How do you grip a patch of protein where greasy side chains lie right beside polar and charged ones? That was the problem posed by this BPSL0761 family protein from Pseudomonadaceae. Its largely helical site offered hydrocarbon and aromatic surface, interrupted by hydroxyls, acids and bases. Nothing was measured in a lab: the structures and outcomes I describe were all computed.

The target: MTMPHERTRAVLQTREFLVELSKNRALPEEVWKGAKHLLRHYPSTSDMEIAGAIEENSDHFSASFGPILASPEFEPEK

The starting design, an 86-residue minibinder: SLAFIEELIRWQRDIIRFLRKVLRYLKRAIAKAEAEAEEAAGEEEAEEKEEKISEARVLLRRLRRVMRDTQRMLAYLIRLRRLLRR

The predicted pose of the binder on its target:
Amino acid sequence: MTMPHERTRAVLQTREFLVELSKNRALPEEVWKGAKHLLRHYPSTSDMEIAGAIEENSDHFSASFGPILASPEFEPEK
Amino acid sequence: SLAFIEELIRWQRDIIRFLRKVLRYLKRAIAKAEAEAEEAAGEEEAEEKEEKISEARVLLRRLRRVMRDTQRMLAYLIRLRRLLRR
């Protein structure tokens, strides 16, 4: 699971499966409600793209002073 | 950031925990349905139960694939977390 396209596929297929479970009322309430709950908080493909960007930046972090590199959520934890 | 990656890790673990519960339920439901099909009174009842079993087995196969993908995603995120820490 290291290629961006594989991460995107996995996110979309998992989301689709959870949607199917959430609609299947023949399943126990715990199951279809649990699927609904996970869908509310499910990571998007954008979240996985951000993770990939963080990985790339960890290898090239010594680089430049970009105009919008400082975010309140980016801490110097290195 | 490290906090963002840790949140994604938590979400993968929550999904895995949920899917394991569904897996256990499906296995038990299939075993029960198979036992009922063996004691079915007629051919029509047996065919109906076998169709339900087939549908449940399809769902079980898809669940196992999703669980495997989620476990691989978790492993990726853990490696990324390790890189960010040191």
């Amino acid at each position: 699971m290291t290629m961006p396209h594989e991460r995107t596929r996995a996110v979309l297929q998992t989301r689709e499966f959870l949607v199917e479970l959430s609609k299947n009322r023949a399943l126990p309430e715990e199951v279809w409600k649990g699927a609904k709950h996970l869908l509310r908080h499910y990571p998007s493909t954008s979240d996985m793209e951000i993770a990939g960007a963080i990985e790339e930046n960890s290898d090239h972090f010594s680089a430049s002073f970009g105009p919008i590199l400082a975010s309140p959520e980016f801490e110097p934890e290195k | 950031s490290l906090a963002f990656i840790e949140e994604l890790i938590r979400w993968q673990r929550d999904i895995i925990r949920f899917l394991r519960k569904v897996l256990r339920y499906l296995k038990r439901a299939i075993a029960k349905a198979e036992a009922e099909a063996e004691e079915a009174a007629g051919e029509e009842e047996a065919e109906e139960k076998e169709e339900k079993i087939s549908e449940a087995r399809v769902l079980l196969r898809r669940l196992r694939r999703v669980m495997r993908d989620t476990q691989r995603m978790l492993a990726y995120l853990i490696r990324l977390r390790r890189l960010l820490r040191r």

The binder laid two helices across the site. On helix 1, F4, I5 and L8 covered the target's stretch from P43 to A51, while F18 nestled between its L18 and L38. Helix 2 ran past target F17, T14 and R7 toward E55. Every substitution was made in the binder, starting from the best design so far, which I call the working design.

## Candidate 1

D14→S + L59→V + L80→A was predicted to weaken binding sharply. Binder L59 had touched target F17, L21 and L27, but the shorter valine reached only F17. Alanine at 80 let go of target A51 and E55, and serine at 14 gave up a faint contact with target L38. I suspect the lost helix 2 packing, although the three changes could not be separated.

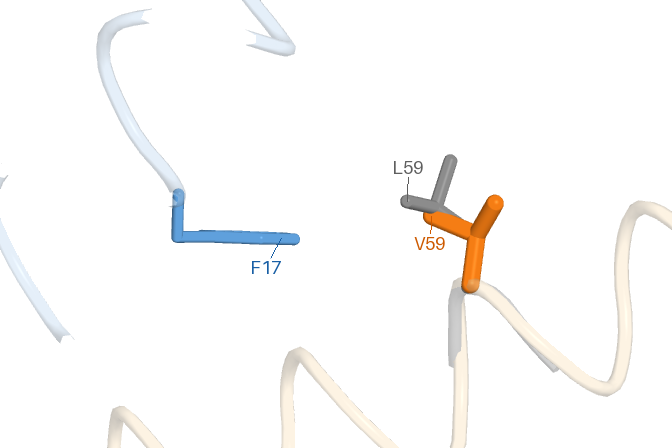
L59→V near target F17, with the old binder laid onto the new pose; in close-ups the old side chain is gray, the new one orange and target residues blue. Dashes in these pictures mark polar contacts in a single prediction; the text goes by what most predictions agree on, which may be fewer bonds.

## Candidate 2

The W11→I variant looked, in the model, like a better binder than the working design. On helix 1, tryptophan had spread over target H41, Y42 and P43, whereas isoleucine rested on P43 alone. Binder Y76 also picked up target T2. Perhaps a compact side chain let the helix settle more comfortably, but the contacts did not explain the gain. I11 was carried forward.

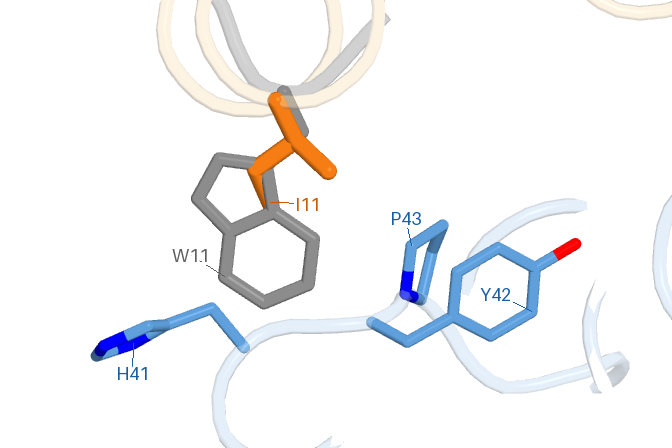
W11→I beside target H41, Y42 and P43.

## Candidate 3

In the L8→M + R65→I + D69→N variant, the modelled interaction was weakened. Methionine kept target P43 and added M48, and position 65 had no lasting contact either way. Neutral asparagine at 69 still lay against target A10, but lost aspartate's salt bridge to R9. That was a plausible cost, as were binder I5 leaving target A51 and binder Y76 losing its hydrogen bond to target R7.

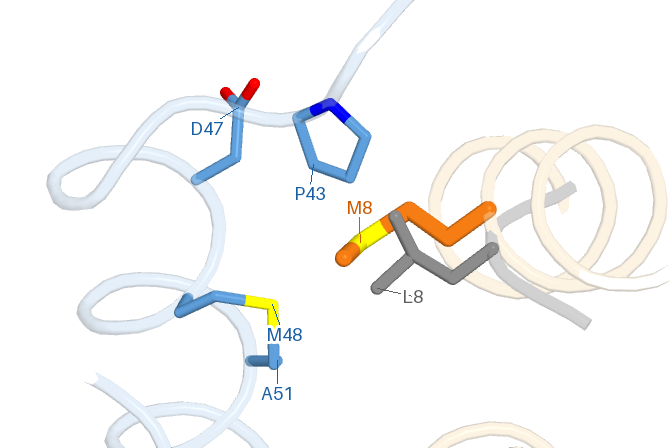
L8→M among target P43, D47, M48 and A51.

## Candidate 4

M73→L was expected to leave affinity about intact. Leucine sat against target R7 and M48 on behalf of helix 2, as methionine had, so either nonpolar chain seemed to serve. Elsewhere, binder K21 formed a salt bridge with target E30, while binder Y76 lost its hydrogen bond to target R7. The working design kept methionine.

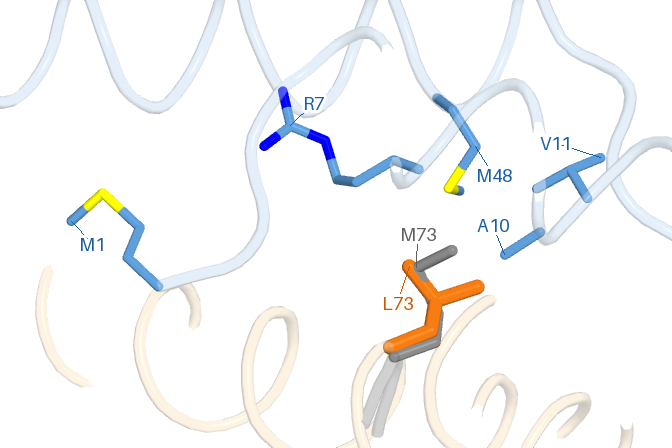
M73→L with target M1, R7, A10, V11 and M48.

## Candidate 5

For I11→L + L19→E + R62→G, the prediction was a large loss in affinity. Leucine at 11 actually reached more of the target, adding H41 and Y42. But R62 had both leaned on target F17 and paired with E20, and glycine, which also tends to destabilize helices, could replace neither role. Glutamate at 19 put a charge where leucine had grazed that same ring, and binder L59 slipped off it too. Stripping the cover from target F17 was the likeliest cause.

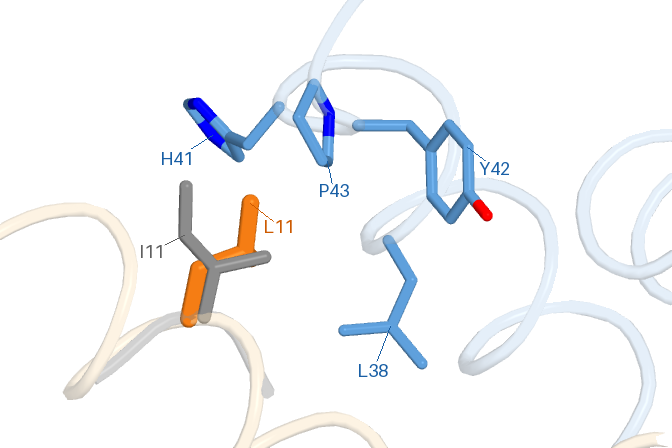
I11→L beside target L38, H41, Y42 and P43.

## Candidate 6

The computed verdict on Q12→L + I15→Q + D69→N was strongly detrimental. Leucine at 12 settled against target P43. Glutamine at 15 kept isoleucine's neighbors, target L38 and Y42, but brought them a polar amide, and nearby binder F18 lost target L18. Asparagine at 69 again gave up the salt bridge to target R9. It had now appeared in two setbacks, though never alone.

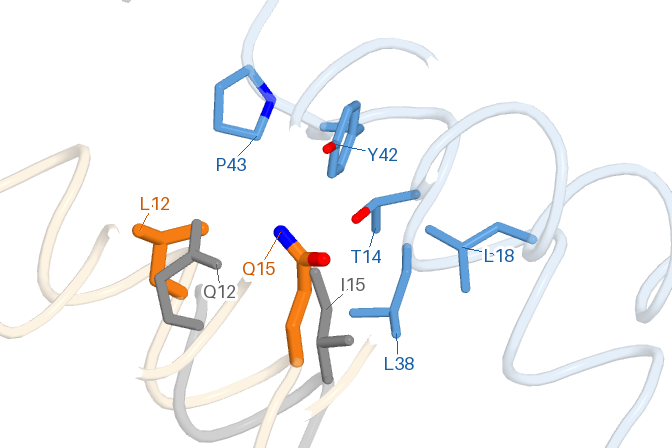
I15→Q and Q12→L with target T14, L18, L38, Y42 and P43.

## Candidate 7

F4→W + L8→K was predicted to weaken binding greatly. Tryptophan kept phenylalanine's contacts with target D47, I50 and I54 and added A51. Lysine left target P43 to form a salt bridge with D47. That sounds attractive, but an exposed ion pair often repays little of the cost of lost hydrophobic packing. The larger ring may also have crowded helix 1, since binder I5 lost target A51 and binder I11 shifted from target P43 to H41.

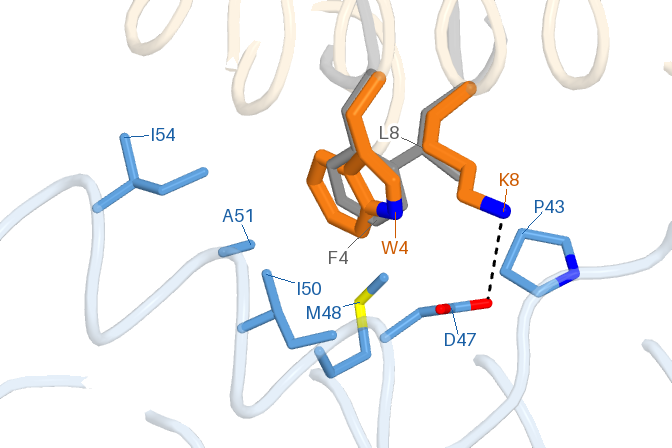
F4→W and L8→K with target P43, D47, M48, I50, A51 and I54.

## Candidate 8

The T70→E + R81→I variant looked like a stronger binder in the prediction. Threonine, on helix 2, had only brushed target T14. The longer glutamate packed against target T14 and Y42 and hydrogen-bonded to both, a natural match between a carboxylate and hydroxyl-bearing residues. Position 81 made no lasting contact before or after, so I leaned toward glutamate as the explanation. Both substitutions joined the working design.

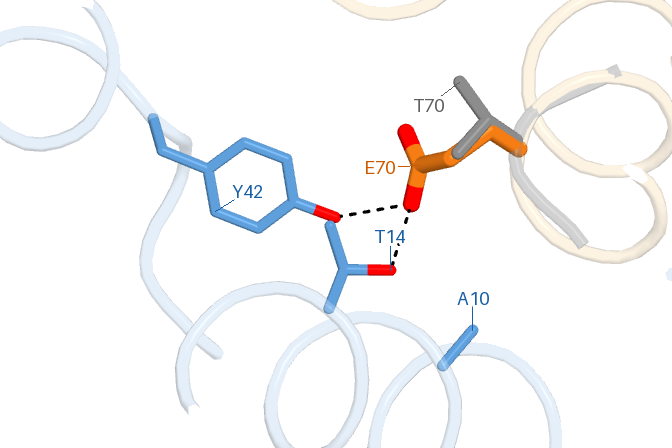
T70→E with target A10, T14 and Y42.

## Candidate 9

With S1→W + R72→I + M73→Q, the modelled interaction was greatly weakened. Tryptophan at the binder's tip gained a hold on target I54. However, isoleucine at 72 abandoned arginine's contact with target M1 and its salt bridge to E6, even though it removed a repulsion with R9. Glutamine at 73 merely skimmed the surface, where methionine had packed against target M1, R7 and M48. The helix 2 losses apparently outweighed anything won at the tip.

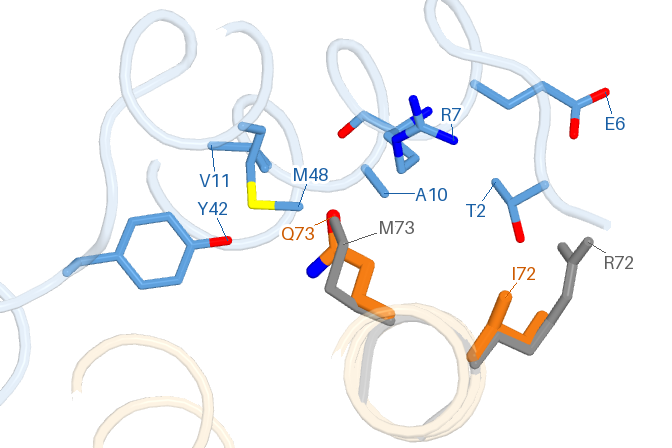
M73→Q and R72→I with target T2, E6, R7, A10, V11, Y42 and M48.

## Candidate 10

E7→D + I15→T + M73→L was expected to raise affinity. Position 7 stayed clear of the target. Threonine at 15 kept target Y42 but released L18 and L38, while binder I11 gained Y42. Leucine at 73 kept target R7 and traded M1 and M48 for A10. It had been neutral by itself in an earlier background, and the contacts did not show which change helped here. All three were carried forward.

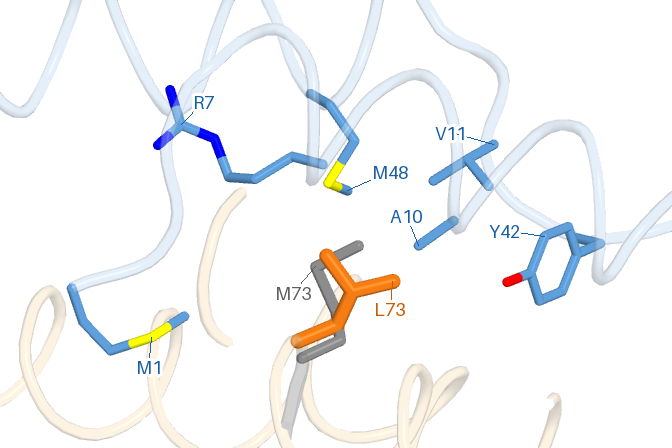
M73→L with target M1, R7, A10, V11, Y42 and M48.

## Candidate 11

For I5→Q + L8→E, the model gave a loss in affinity. Glutamine only grazed target A51 and I54, where isoleucine had sat firmly. Glutamate surrendered leucine's packing on target P43 and M48 and placed a negative charge near D47. Binder F4 also lost target I50. Both charges had now fared poorly at position 8, each alongside another change, suggesting that this end of helix 1 needed nonpolar surface.

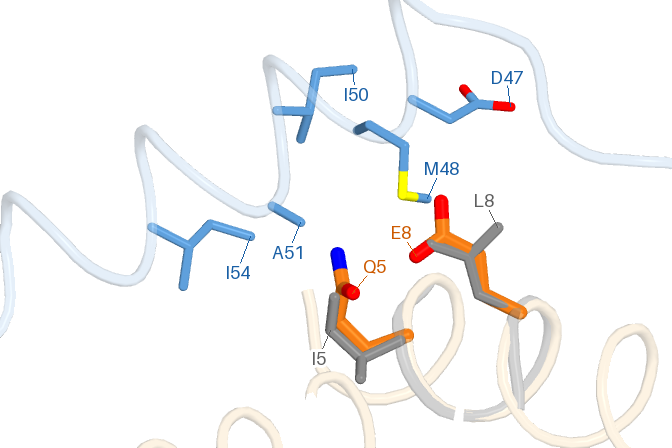
L8→E and I5→Q with target D47, M48, I50, A51 and I54, the old binder laid onto the new pose.

## Candidate 12

The computed verdict on V66→T was inconsequential. Threonine has nearly valine's shape, with a hydroxyl in place of a methyl, and it lay against the same target residues, T14 and F17. Shape seemed to matter more than polarity at this spot on helix 2. Valine stayed.

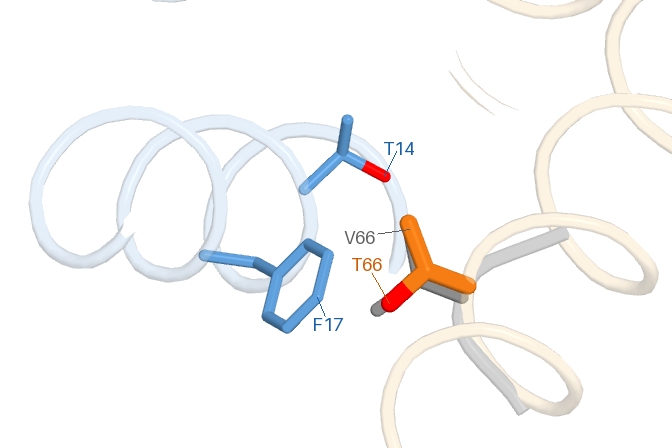
V66→T against target T14 and F17.

## Candidate 13

F4→Y + E70→L was predicted to weaken binding. Tyrosine left target D47 and I50 and only brushed A51 and L69. Leucine at 70 kept touching target T14, but lost Y42 and glutamate's hydrogen bonds. The binder also shifted its pose, with its Q12 now hydrogen-bonding to target Y42 and its Y76 losing the bond to target E55, so the blame was hard to assign.

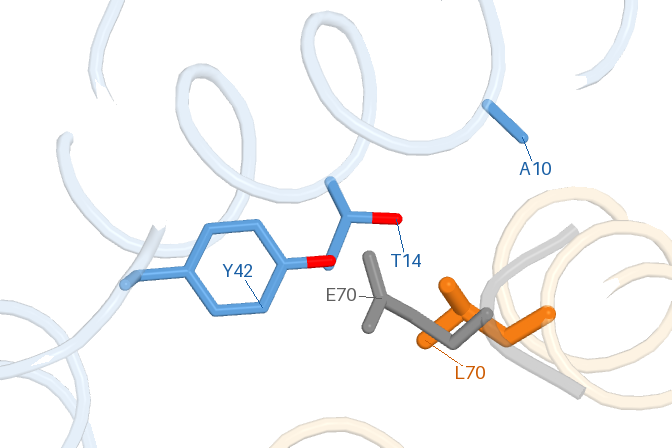
E70→L with target A10, T14 and Y42.

## Candidate 14

The E70→M variant looked like a far worse binder in the model. This time position 70 changed alone. Methionine is about as long as glutamate and still touched target T14, but it lost Y42 and made none of the hydrogen bonds. Together with the threonine and leucine versions, this suggested that the position needed both reach and a good hydrogen-bond acceptor.

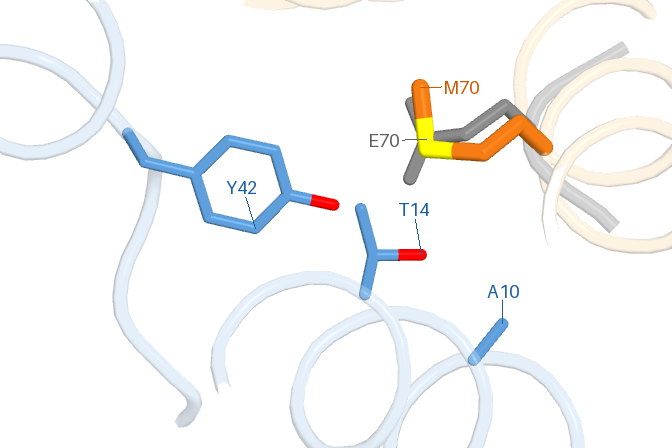
E70→M with target A10, T14 and Y42.

## Candidate 15

In the V22→F variant, the predicted interaction was essentially preserved. Valine on helix 1 had touched only target V31, while the ring also reached F17, L21 and L27. Binder D69 gained a hydrogen bond to target Q13 as well. There was evidently room, but the added contacts brought no clear benefit, and valine stayed.

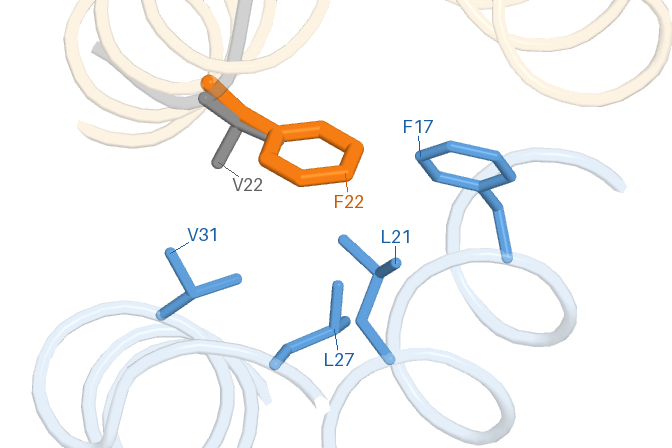
V22→F among target F17, L21, L27 and V31.

## Candidate 16

Q12→H + R79→K was expected to leave affinity about where it was. Histidine lay against target Y42 and P43, which glutamine had only skimmed, and lysine dropped arginine's faint contacts with target M1 and T2. Both positions appeared peripheral, and neither substitution was kept.

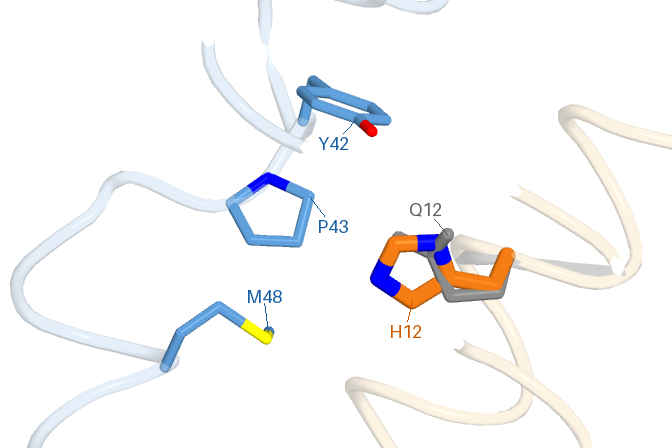
Q12→H beside target Y42, P43 and M48.

## What the target asked for

The best design overall was candidate 10, carrying E7→D + W11→I + I15→T + T70→E + M73→L + R81→I. It was predicted to bind far better than the starting design, with a confidently modelled interface.

Its sequence: SLAFIEDLIRIQRDTIRFLRKVLRYLKRAIAKAEAEAEEAAGEEEAEEKEEKISEARVLLRRLRRVMRDEQRLLAYLIRLIRLLRR

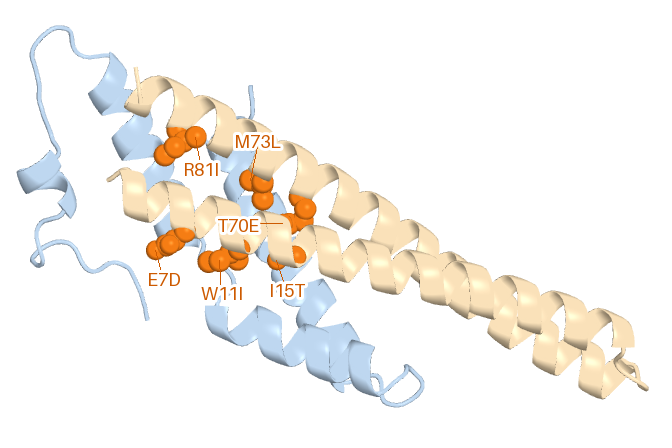
The final complex, with the target pale blue, the binder pale orange and side chains that differ from the start as orange spheres.

On helix 1, the predictions favored nonpolar side chains at 4, 5 and 8, covering target P43, M48, I50, A51 and I54. They preferred isoleucine to tryptophan at 11 and accepted threonine at 15, both beside target Y42. Binder F18 remained lodged around target L18, V31 and L38, though it was never varied.

On helix 2, the clearest preference was for glutamate at 70, hydrogen-bonded to target T14 and Y42. The favored designs surrounded target F17 with binder L59, R62, L63 and V66, and paired binder R62 and R72 with target E20 and E6. They kept aspartate at 69, leucine or methionine at 73, binder Y76 bonded to target E55, and binder L80 and L84 over target A51 and I54.

Above all, the predictions argued against a greasy replacement for E70. Less certainly, since these changes came in groups, they disfavored charge at 8, glutamine at 5, 15 or 73, and shortening 59, 62 or 80. Extra contact alone, as at 12 and 22, earned no predicted gain.